Engineer: How does a binder cover exposed hydrophobic side chains while also satisfying the acidic ones beside them? That is the problem at this site on a SixA phosphatase family protein from an unclassified Microbacterium.

The target sequence, possibly a single domain, is: MIELTIARHADAAWGSATQTDHDRPLSAKGRRDAARMATVLQEQSPHACRVICSTAVRARDTAAVYAHALGVALEEDERLYGAEPDALLAVAEGSGTDRILLVAHDPGLSSLAFALTGTVTGMPTAAILHLQWASATWAQALGRSPDSWSFDHPSR

The starting minibinder, 90 residues long, is: MSEEERRRERRRKHYEFMRWAIRDALRRFLRFKREGAADSGFLIRMRLLLRHMRRFTRNNGLPEPEERELLRKIERILELVDEVDRRRNQ

Structure prediction before any mutation:
Amino acid sequence: MIELTIARHADAAWGSATQTDHDRPLSAKGRRDAARMATVLQEQSPHACRVICSTAVRARDTAAVYAHALGVALEEDERLYGAEPDALLAVAEGSGTDRILLVAHDPGLSSLAFALTGTVTGMPTAAILHLQWASATWAQALGRSPDSWSFDHPSR
Amino acid sequence: MSEEERRRERRRKHYEFMRWAIRDALRRFLRFKREGAADSGFLIRMRLLLRHMRRFTRNNGLPEPEERELLRKIERILELVDEVDRRRNQ
């Protein structure tokens, strides 16, 4: 069983004129949404072996809530900051595990979500897409449509 | 809103997103080509994702002119990917 869970970081605050995009923190809404979606994640993807996030503060802080809820160490990977579908897949394929959660950004997440499902046409902040293949390897899984998937996001 | 209006709106949004996704794929490919990247897996993954999009375009119930338009664009990008692949292997 190959399982890919991709999650967009929760809502971020607008920082000061001197704060870089990389360092924008979660908003109060984003922190609440992350906590809520951590519960959804425990119900749908309780078996993720690794949680890997973008180095951006908003992604790391979102992923920290998720990793804690799943009882898994949080890992950061620079390739996920502003990652496009290729980089997202490269991290997943190279992870050494069959079950991974990636926390990253749009528009790469929305592009990948659509390419894999043909149905999901956007990933709002804090959205989670969980994909499953009854395949032995990433190469086999990614070469065909997922056997099942679920998509969840906070109501706005 | 009526069921038919919801269906039309959903189809329109889906079509617009497909166009965006194809344009995004082309943008990513052209950047890869320009930068001369060493990532050997990029062409494999790009081809894989384009094939997924081609499959969805064929099975999406679009009016024939729109389907042909999108498929032509996807096929063109696949041809460009193949051309780069050939040149790198010569």
């Amino acid at each position: 069983m190959i399982e890919l869970t991709i999650a967009r970081h929760a809502d971020a605050a607008w920082g000061s004129a001197t704060q870089t995009d990389h360092d924008r923190p979660l908003s109060a809404k984003g922190r609440r949404d992350a906590a809520r979606m951590a519960t959804v994640l425990q119900e749908q993807s309780p078996h993720a072996c690794r949680v890997i996030c973008s180095t951006a503060v908003r992604a790391r802080d979102t992923a920290a809530v998720y990793a804690h809820a799943l009882g898994v160490a949080l890992e950061e990977d620079e390739r996920l900051y502003g990652a496009e579908p290729d980089a997202l897949l490269a991290v997943a394929e190279g992870s050494g595990t069959d079950r991974i959660l990636l926390v990253a950004h749009d528009p790469g997440l929305s592009s990948l979500a659509f390419a894999l499902t043909g149905t999901v046409t956007g990933m709002p902040t804090a959205a989670i897409l969980h994909l499953q293949w009854a395949s032995a390897t990433w190469a086999q899984a990614l070469g065909r449509s997922p056997d099942s998937w679920s998509f969840d996001h906070p109501s706005r | 809103m009526s069921e038919e209006e919801r269906r039309r709106e959903r189809r329109r949004k889906h079509y617009e997103f497909m166009r965006w996704a194809i344009r995004d794929a082309l943008r990513r490919f052209l950047r890869f080509k320009r930068e001369g990247a060493a990532d050997s897996g990029f062409l494999i993954r790009m081809r894989l994702l384009l094939r997924h999009m081609r499959r969805f375009t064929r099975n999406n119930g679009l009016p024939e002119p729109e389907e042909r338009e999108l498929l032509r664009k996807i096929e063109r990008i696949l041809e460009l990917v193949d051309e780069v692949d050939r040149r790198r292997n010569q």

Analyst: All structures and binding outcomes here are computational estimates, and none has been measured. Binder helix 1 surrounds target F114 with H14, F17, M18 and A21, and offers arginines to target E84. Helix 2 runs from target D86 and L89 across to A115 through G118.

Engineer: The first step combines F32→W, D39→T and L48→M. What happens?

Analyst: Predicted affinity is higher, so this becomes the parent, the design that further mutations build on. In helix 2, M48 keeps leucine's contact with target L142 and adds G143. In a binder loop, T39 removes a negative charge near target D86, plausibly easing repulsion. Position 32 makes no lasting contact before or after. The credit can't be divided.

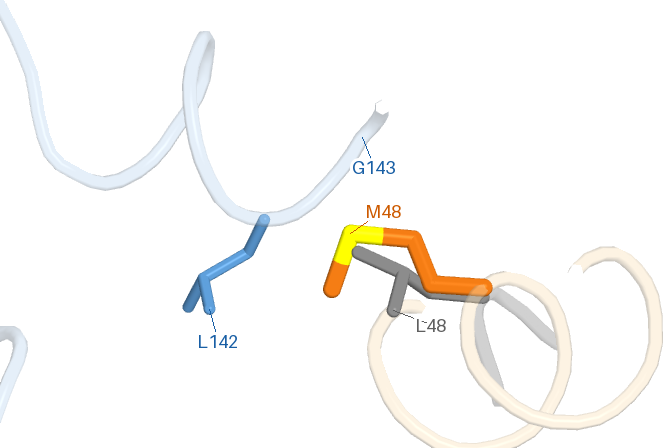
L48→M beside target L142 and G143, with the old side chain gray, the new one orange and target residues blue. The close-ups each come from a single predicted structure, whose polar contacts are dashed; the text follows the consensus of the predictions, so the two can differ.

Engineer: What about M53→R in helix 2?

Analyst: It is predicted to destabilize the complex greatly. M53 rests against target F114 and A115, whereas the arginine variant can't be placed reliably. Burying a charge on that nonpolar patch is probably costly.

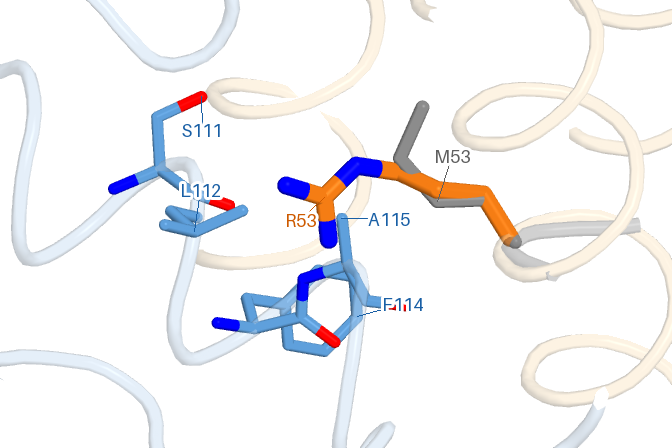
M53→R laid onto the parent's pose, with target S111, L112, F114 and A115.

Engineer: And H14→Y with F42→R?

Analyst: The pair is expected to help, and both carry forward. R42 lies against target D86, as phenylalanine does, but adds a salt bridge, a plausible source of the gain. Y14 stays on target F114 and trades histidine's hydrogen bond to the G118 backbone for packing. Target D86 also gains contact with binder W32 and loses its bridge to binder R45.

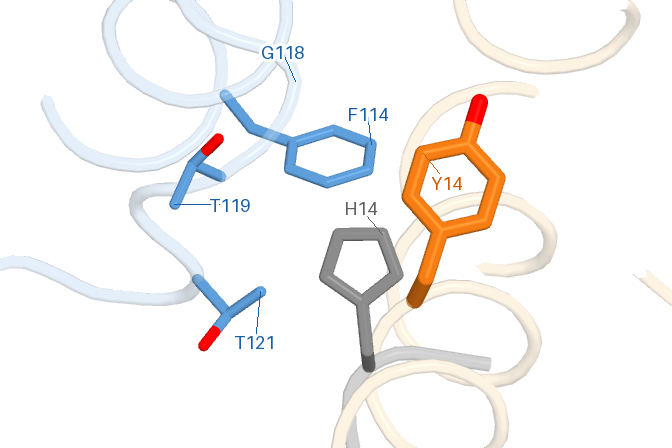
H14→Y with target F114, G118, T119 and T121.

Engineer: How do M18→V and R45→Y fare?

Analyst: Predicted affinity is much lower. The shorter V18 no longer reaches target F114. Y45 gives up arginine's salt bridge to target E93 and hydrogen bond to the D86 backbone, settling against P85 and A115. The binder shifts, and its Y14 and A21 leave F114 too.

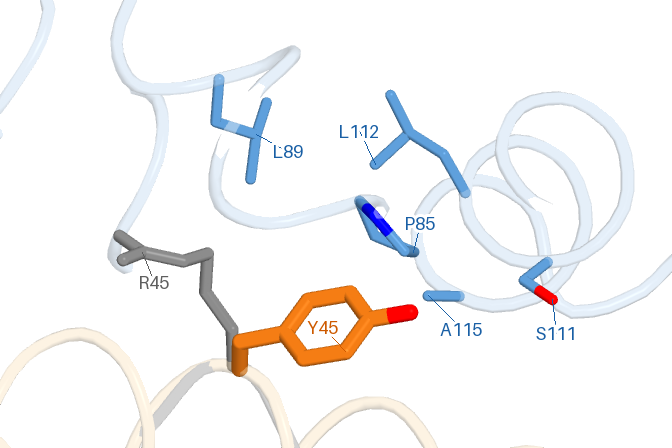
R45→Y near target P85, L89 and A115, with the old binder laid onto the new pose.

Engineer: Suppose the only mutation is R42→Y.

Analyst: That is expected to hurt badly. Tyrosine still touches target D86 but can't form the salt bridge, and binder W32 loses its contact there. Binder R45 regains a bridge to D86 without rescuing the design, which suggests that the charge matters specifically at 42.

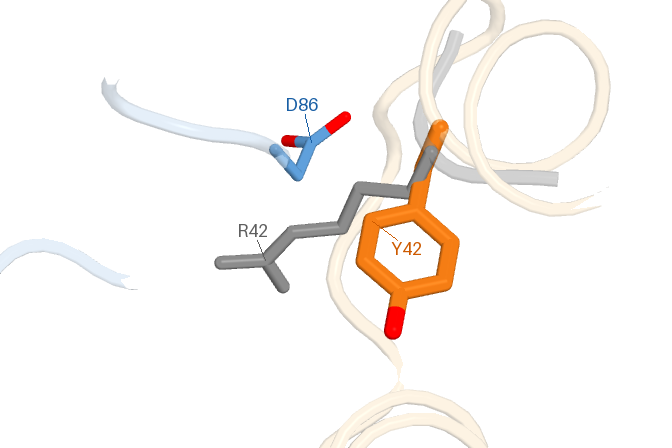
R42→Y beside target D86.

Engineer: What comes of R45→L, R55→S and F56→L, all in helix 2?

Analyst: They are predicted to destabilize the complex severely. L45 keeps target L89 but loses the E93 bridge, and S55 drops the hydrogen bond to target S145. L56 exchanges target L116 for A115. Lost polar bonds may be responsible, though no mutation is isolated.

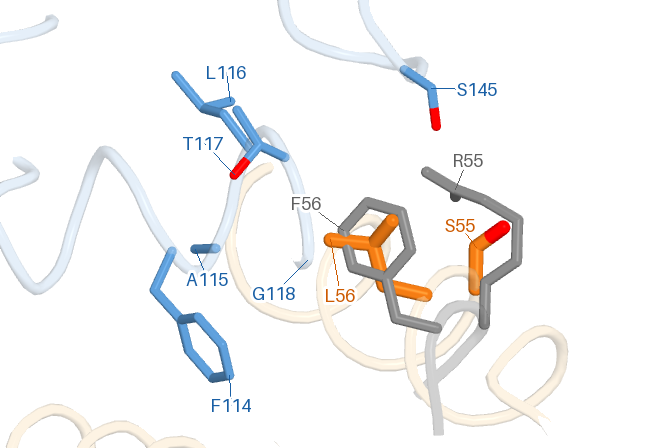
F56→L and R55→S with target F114 through G118 and S145.

Engineer: And F17→L with L49→Y?

Analyst: Predicted affinity falls sharply, and no dependable pose emerges. In the parent, F17 covers target F114 and T121, while L49 nestles among target L89, L112 and A115. Tyrosine may be too bulky there, and leucine may cover F114 less well.

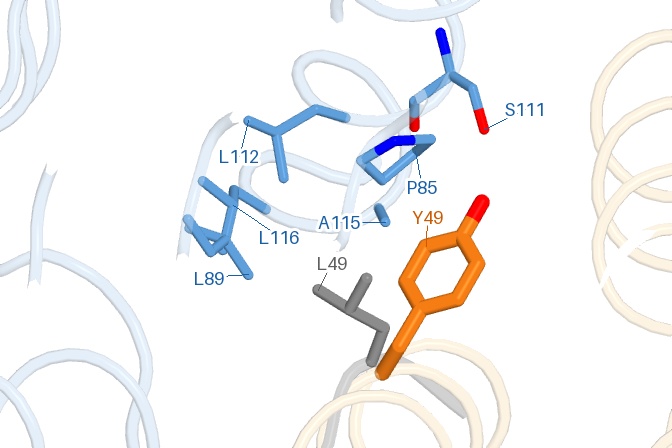
L49→Y laid onto the parent's pose, near target L89, L112 and A115.

Engineer: The next step pairs D24→A and R31→Q in helix 1.

Analyst: It is expected to hurt considerably. Alanine loses the hydrogen bond to target S111, and glutamine loses the salt bridge to target E84. Binder R28 picks up a bridge to E84, apparently too little compensation.

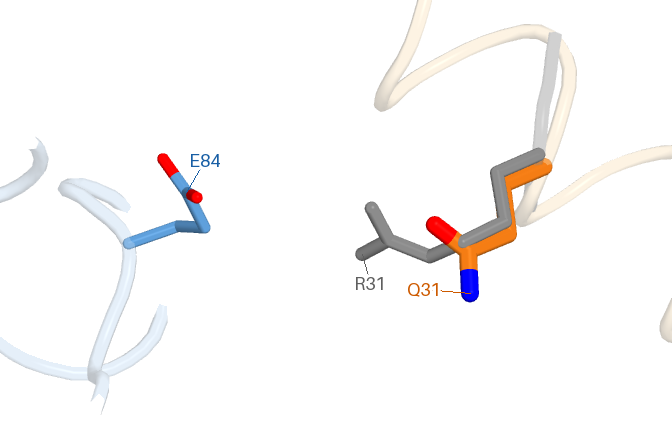
R31→Q beside target E84.

Engineer: What do Y14→M, R28→M and H52→V do?

Analyst: They lower predicted affinity a great deal. M14 lets go of target F114 and G118, while M28 loses P85 and only grazes E84. V52 can't make histidine's hydrogen bond to the target L142 backbone, and meets F114 as the binder shifts. New nonpolar contacts seem not to repay these losses.

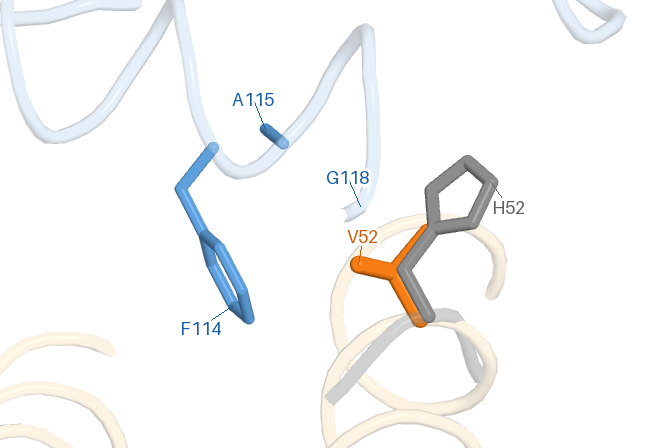
H52→V near target F114, A115 and G118, with the old binder laid onto the new pose.

Engineer: How about A21→I, W32→K and H52→W?

Analyst: This set is predicted to destabilize the complex strongly. The parent has A21 against target F114, W32 against D86, and H52 by L142 and R144. Larger residues at 21 and 52 could crowd the interface, but the variant's placement is too uncertain to tell.

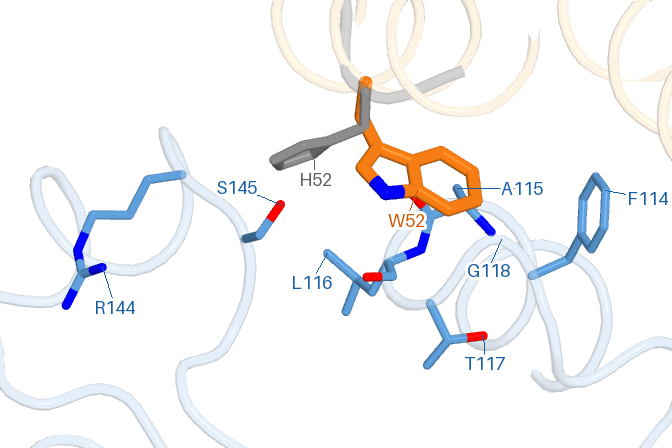
H52→W laid onto the parent's pose, with target F114 through G118, R144 and S145.

Engineer: And W20→M with R31→E?

Analyst: Predicted affinity is far lower. Methionine loses the broad tryptophan ring's contacts with target P107 and S111. E31 puts a negative charge beside target E84, presumably turning attraction into repulsion. Binder L49 and M53 also slip off target A115.

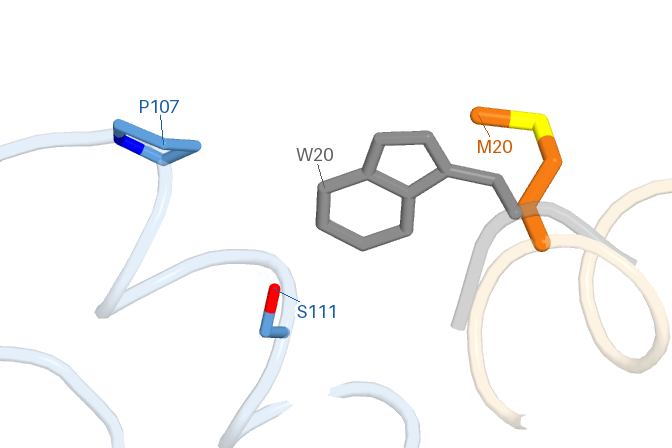
W20→M with target P107 and S111.

Engineer: What follows from F17→R and R42→W?

Analyst: They are expected to hurt, though less drastically. R17 keeps target F114 and T121 and adds hydrogen bonds to the S110 and T121 backbones. However, W42 touches target D86 without a salt bridge, and binder W20 and W32 lose their packing, which may outweigh the new bonds.

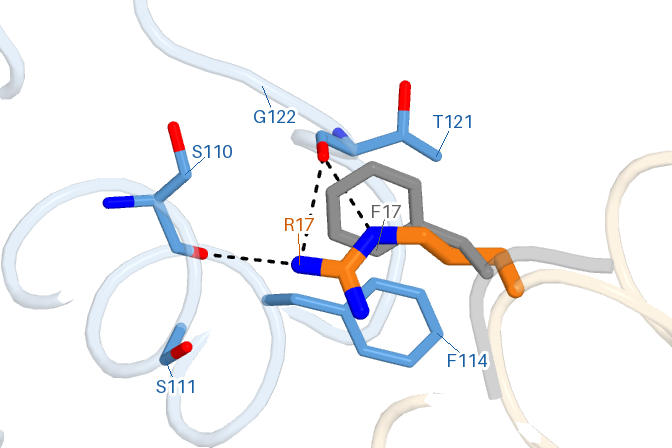
F17→R near target S110, F114 and T121.

Engineer: Consider F17→Y, R28→P and F56→L.

Analyst: Modelled affinity drops steeply, leaving no trustworthy arrangement to inspect. The parent uses F17 on target F114 and T121, R28 on E84 and P85, and F56 on L116 through G118. Proline may additionally distort helix 1, since it lacks a backbone amide hydrogen.

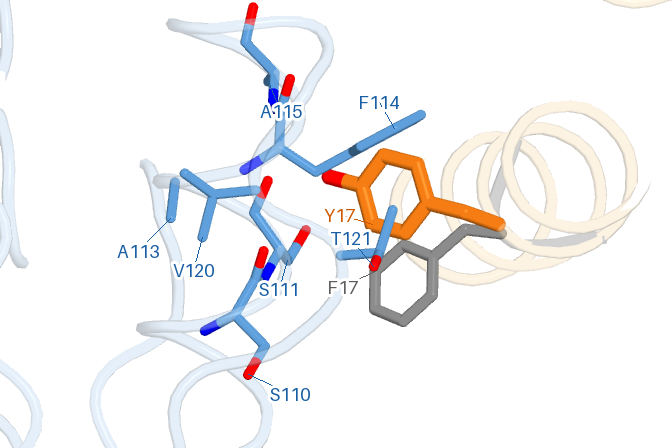
F17→Y laid onto the parent's pose, near target S110, F114 and T121.

Engineer: What about K13→Q and W32→N in helix 1?

Analyst: They are predicted to destabilize the complex markedly. Q13 loses a glancing contact with target T121, and N32 loses tryptophan's contact with D86. Those modest changes don't fully explain so large an effect.

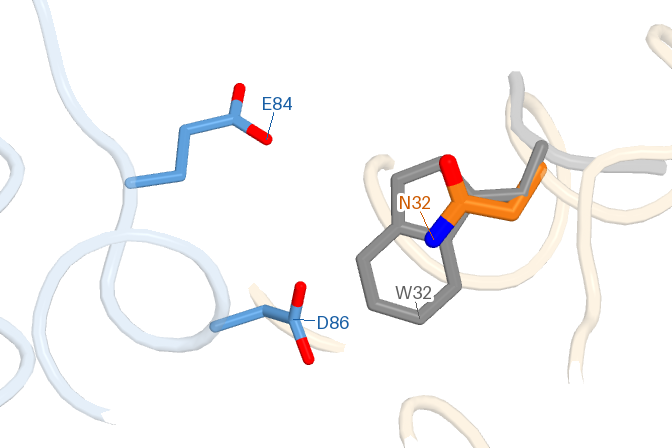
W32→N with target E84 and D86.

Engineer: And H52→S with F56→L?

Analyst: That step is expected to hurt substantially. S52 hydrogen-bonds to the target backbone at A115 instead of L142 and leaves R144. L56 keeps target T117 and G118 but loses L116. Binder R42, M48 and L49 also shed contacts, so the smaller side chains may seat helix 2 less snugly.

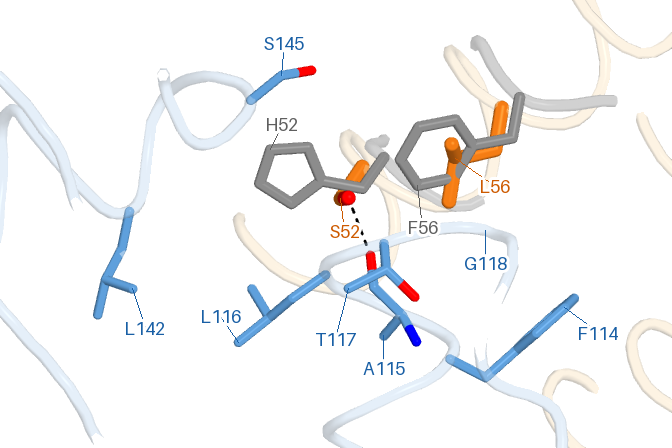
F56→L and H52→S with target F114 through G118, L142 and S145.

Engineer: How does K13→N with F17→Y turn out?

Analyst: Predicted affinity is much lower. Y17 retains target F114 and T121 and adds a hydrogen bond to the T121 backbone, while N13 loses only a faint touch there. The contacts leave this result unexplained.

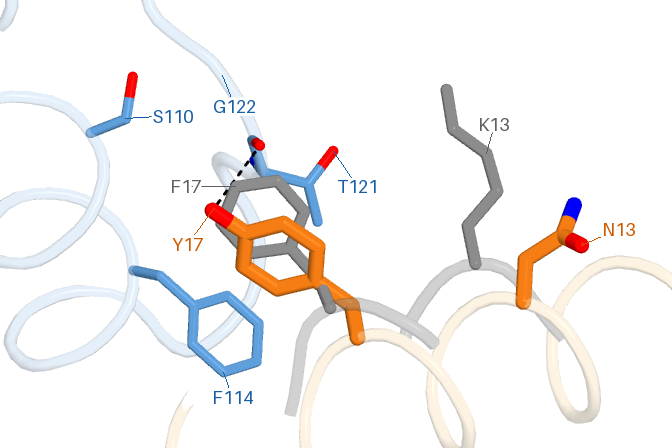
F17→Y and K13→N with target S110, F114, T121 and G122.

Engineer: Take F17→K, R45→L and F56→Q together.

Analyst: They are expected to hurt greatly, and the binder's position becomes uncertain. Polar chains replace the rings covering target F114 and L116 through G118, and leucine can't reproduce arginine's bridge to target E93. Both kinds of interaction probably suffer.

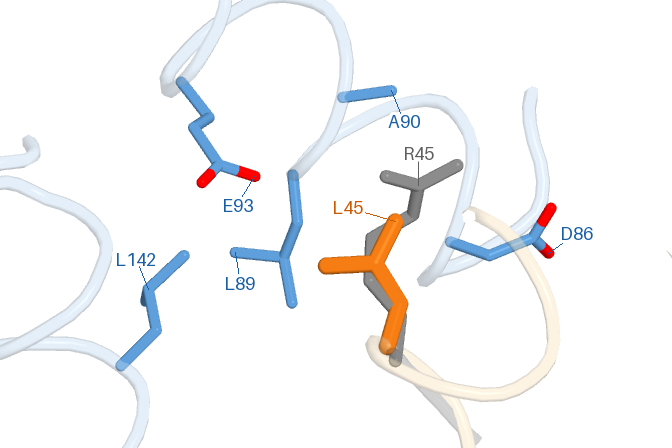
R45→L near target D86, L89, A90 and E93.

Engineer: What does H52→K do alone?

Analyst: It is predicted to stabilize the complex, and it is kept. Where histidine meets target L142 and R144, lysine lies along F114, T117 and G118 and hydrogen-bonds to S145 and the A115 backbone. Its long carbon chain and amine tip seem to suit this mixed surface. The binder shifts: its R28 bonds to target S111 and its R45 bridges to D86, while its Y14 and A21 leave F114.

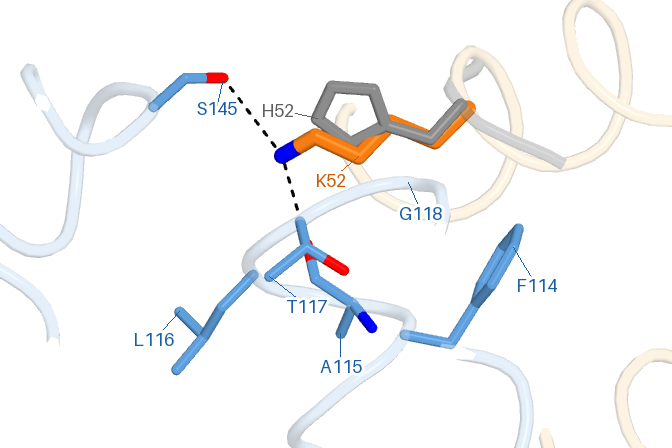
H52→K with target F114 through G118 and S145, the old binder laid onto the new pose.

Engineer: Which design is best overall?

Analyst: The one carrying H14→Y, F32→W, D39→T, F42→R, L48→M and H52→K. Its predicted affinity is far above the start's, and its interface is modelled with confidence.

Its sequence is: MSEEERRRERRRKYYEFMRWAIRDALRRFLRWKREGAATSGRLIRMRMLLRKMRRFTRNNGLPEPEERELLRKIERILELVDEVDRRRNQ

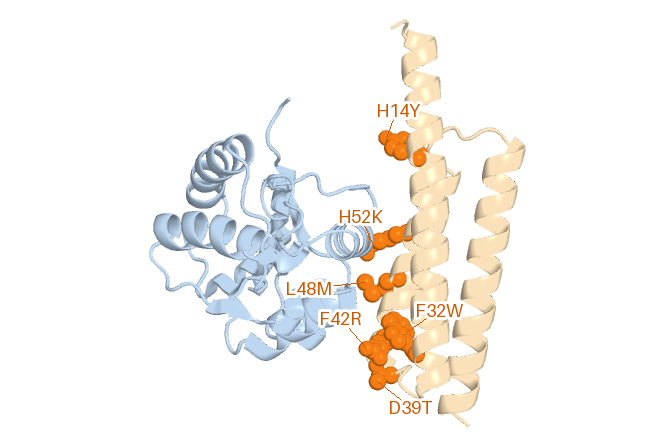
The final complex, target pale blue and binder pale orange, with side chains that differ from the start as orange spheres.

Engineer: So what does this target want from a binder?

Analyst: The predictions favor a nonpolar center, with binder F17, M18, L49, M53 and F56 around target F114, and binder W20 over target P107 and S111. Beside it they favor positive charge: binder R27 and R31 facing target E84, and binder R42 and R45 facing target D86, with W32 alongside. Binder D24 and R28 supply hydrogen bonds to target S111, and position 52 does best with lysine, which both packs and donates hydrogen bonds.

Single mutations argue against arginine at 53 and against trading R42 for tyrosine. Less directly, combined mutations argue against acids near target E84 or D86, and against shrinking the binder's rings at 20 and 56. Extra hydrogen bonds, as at position 17, don't guarantee higher predicted affinity.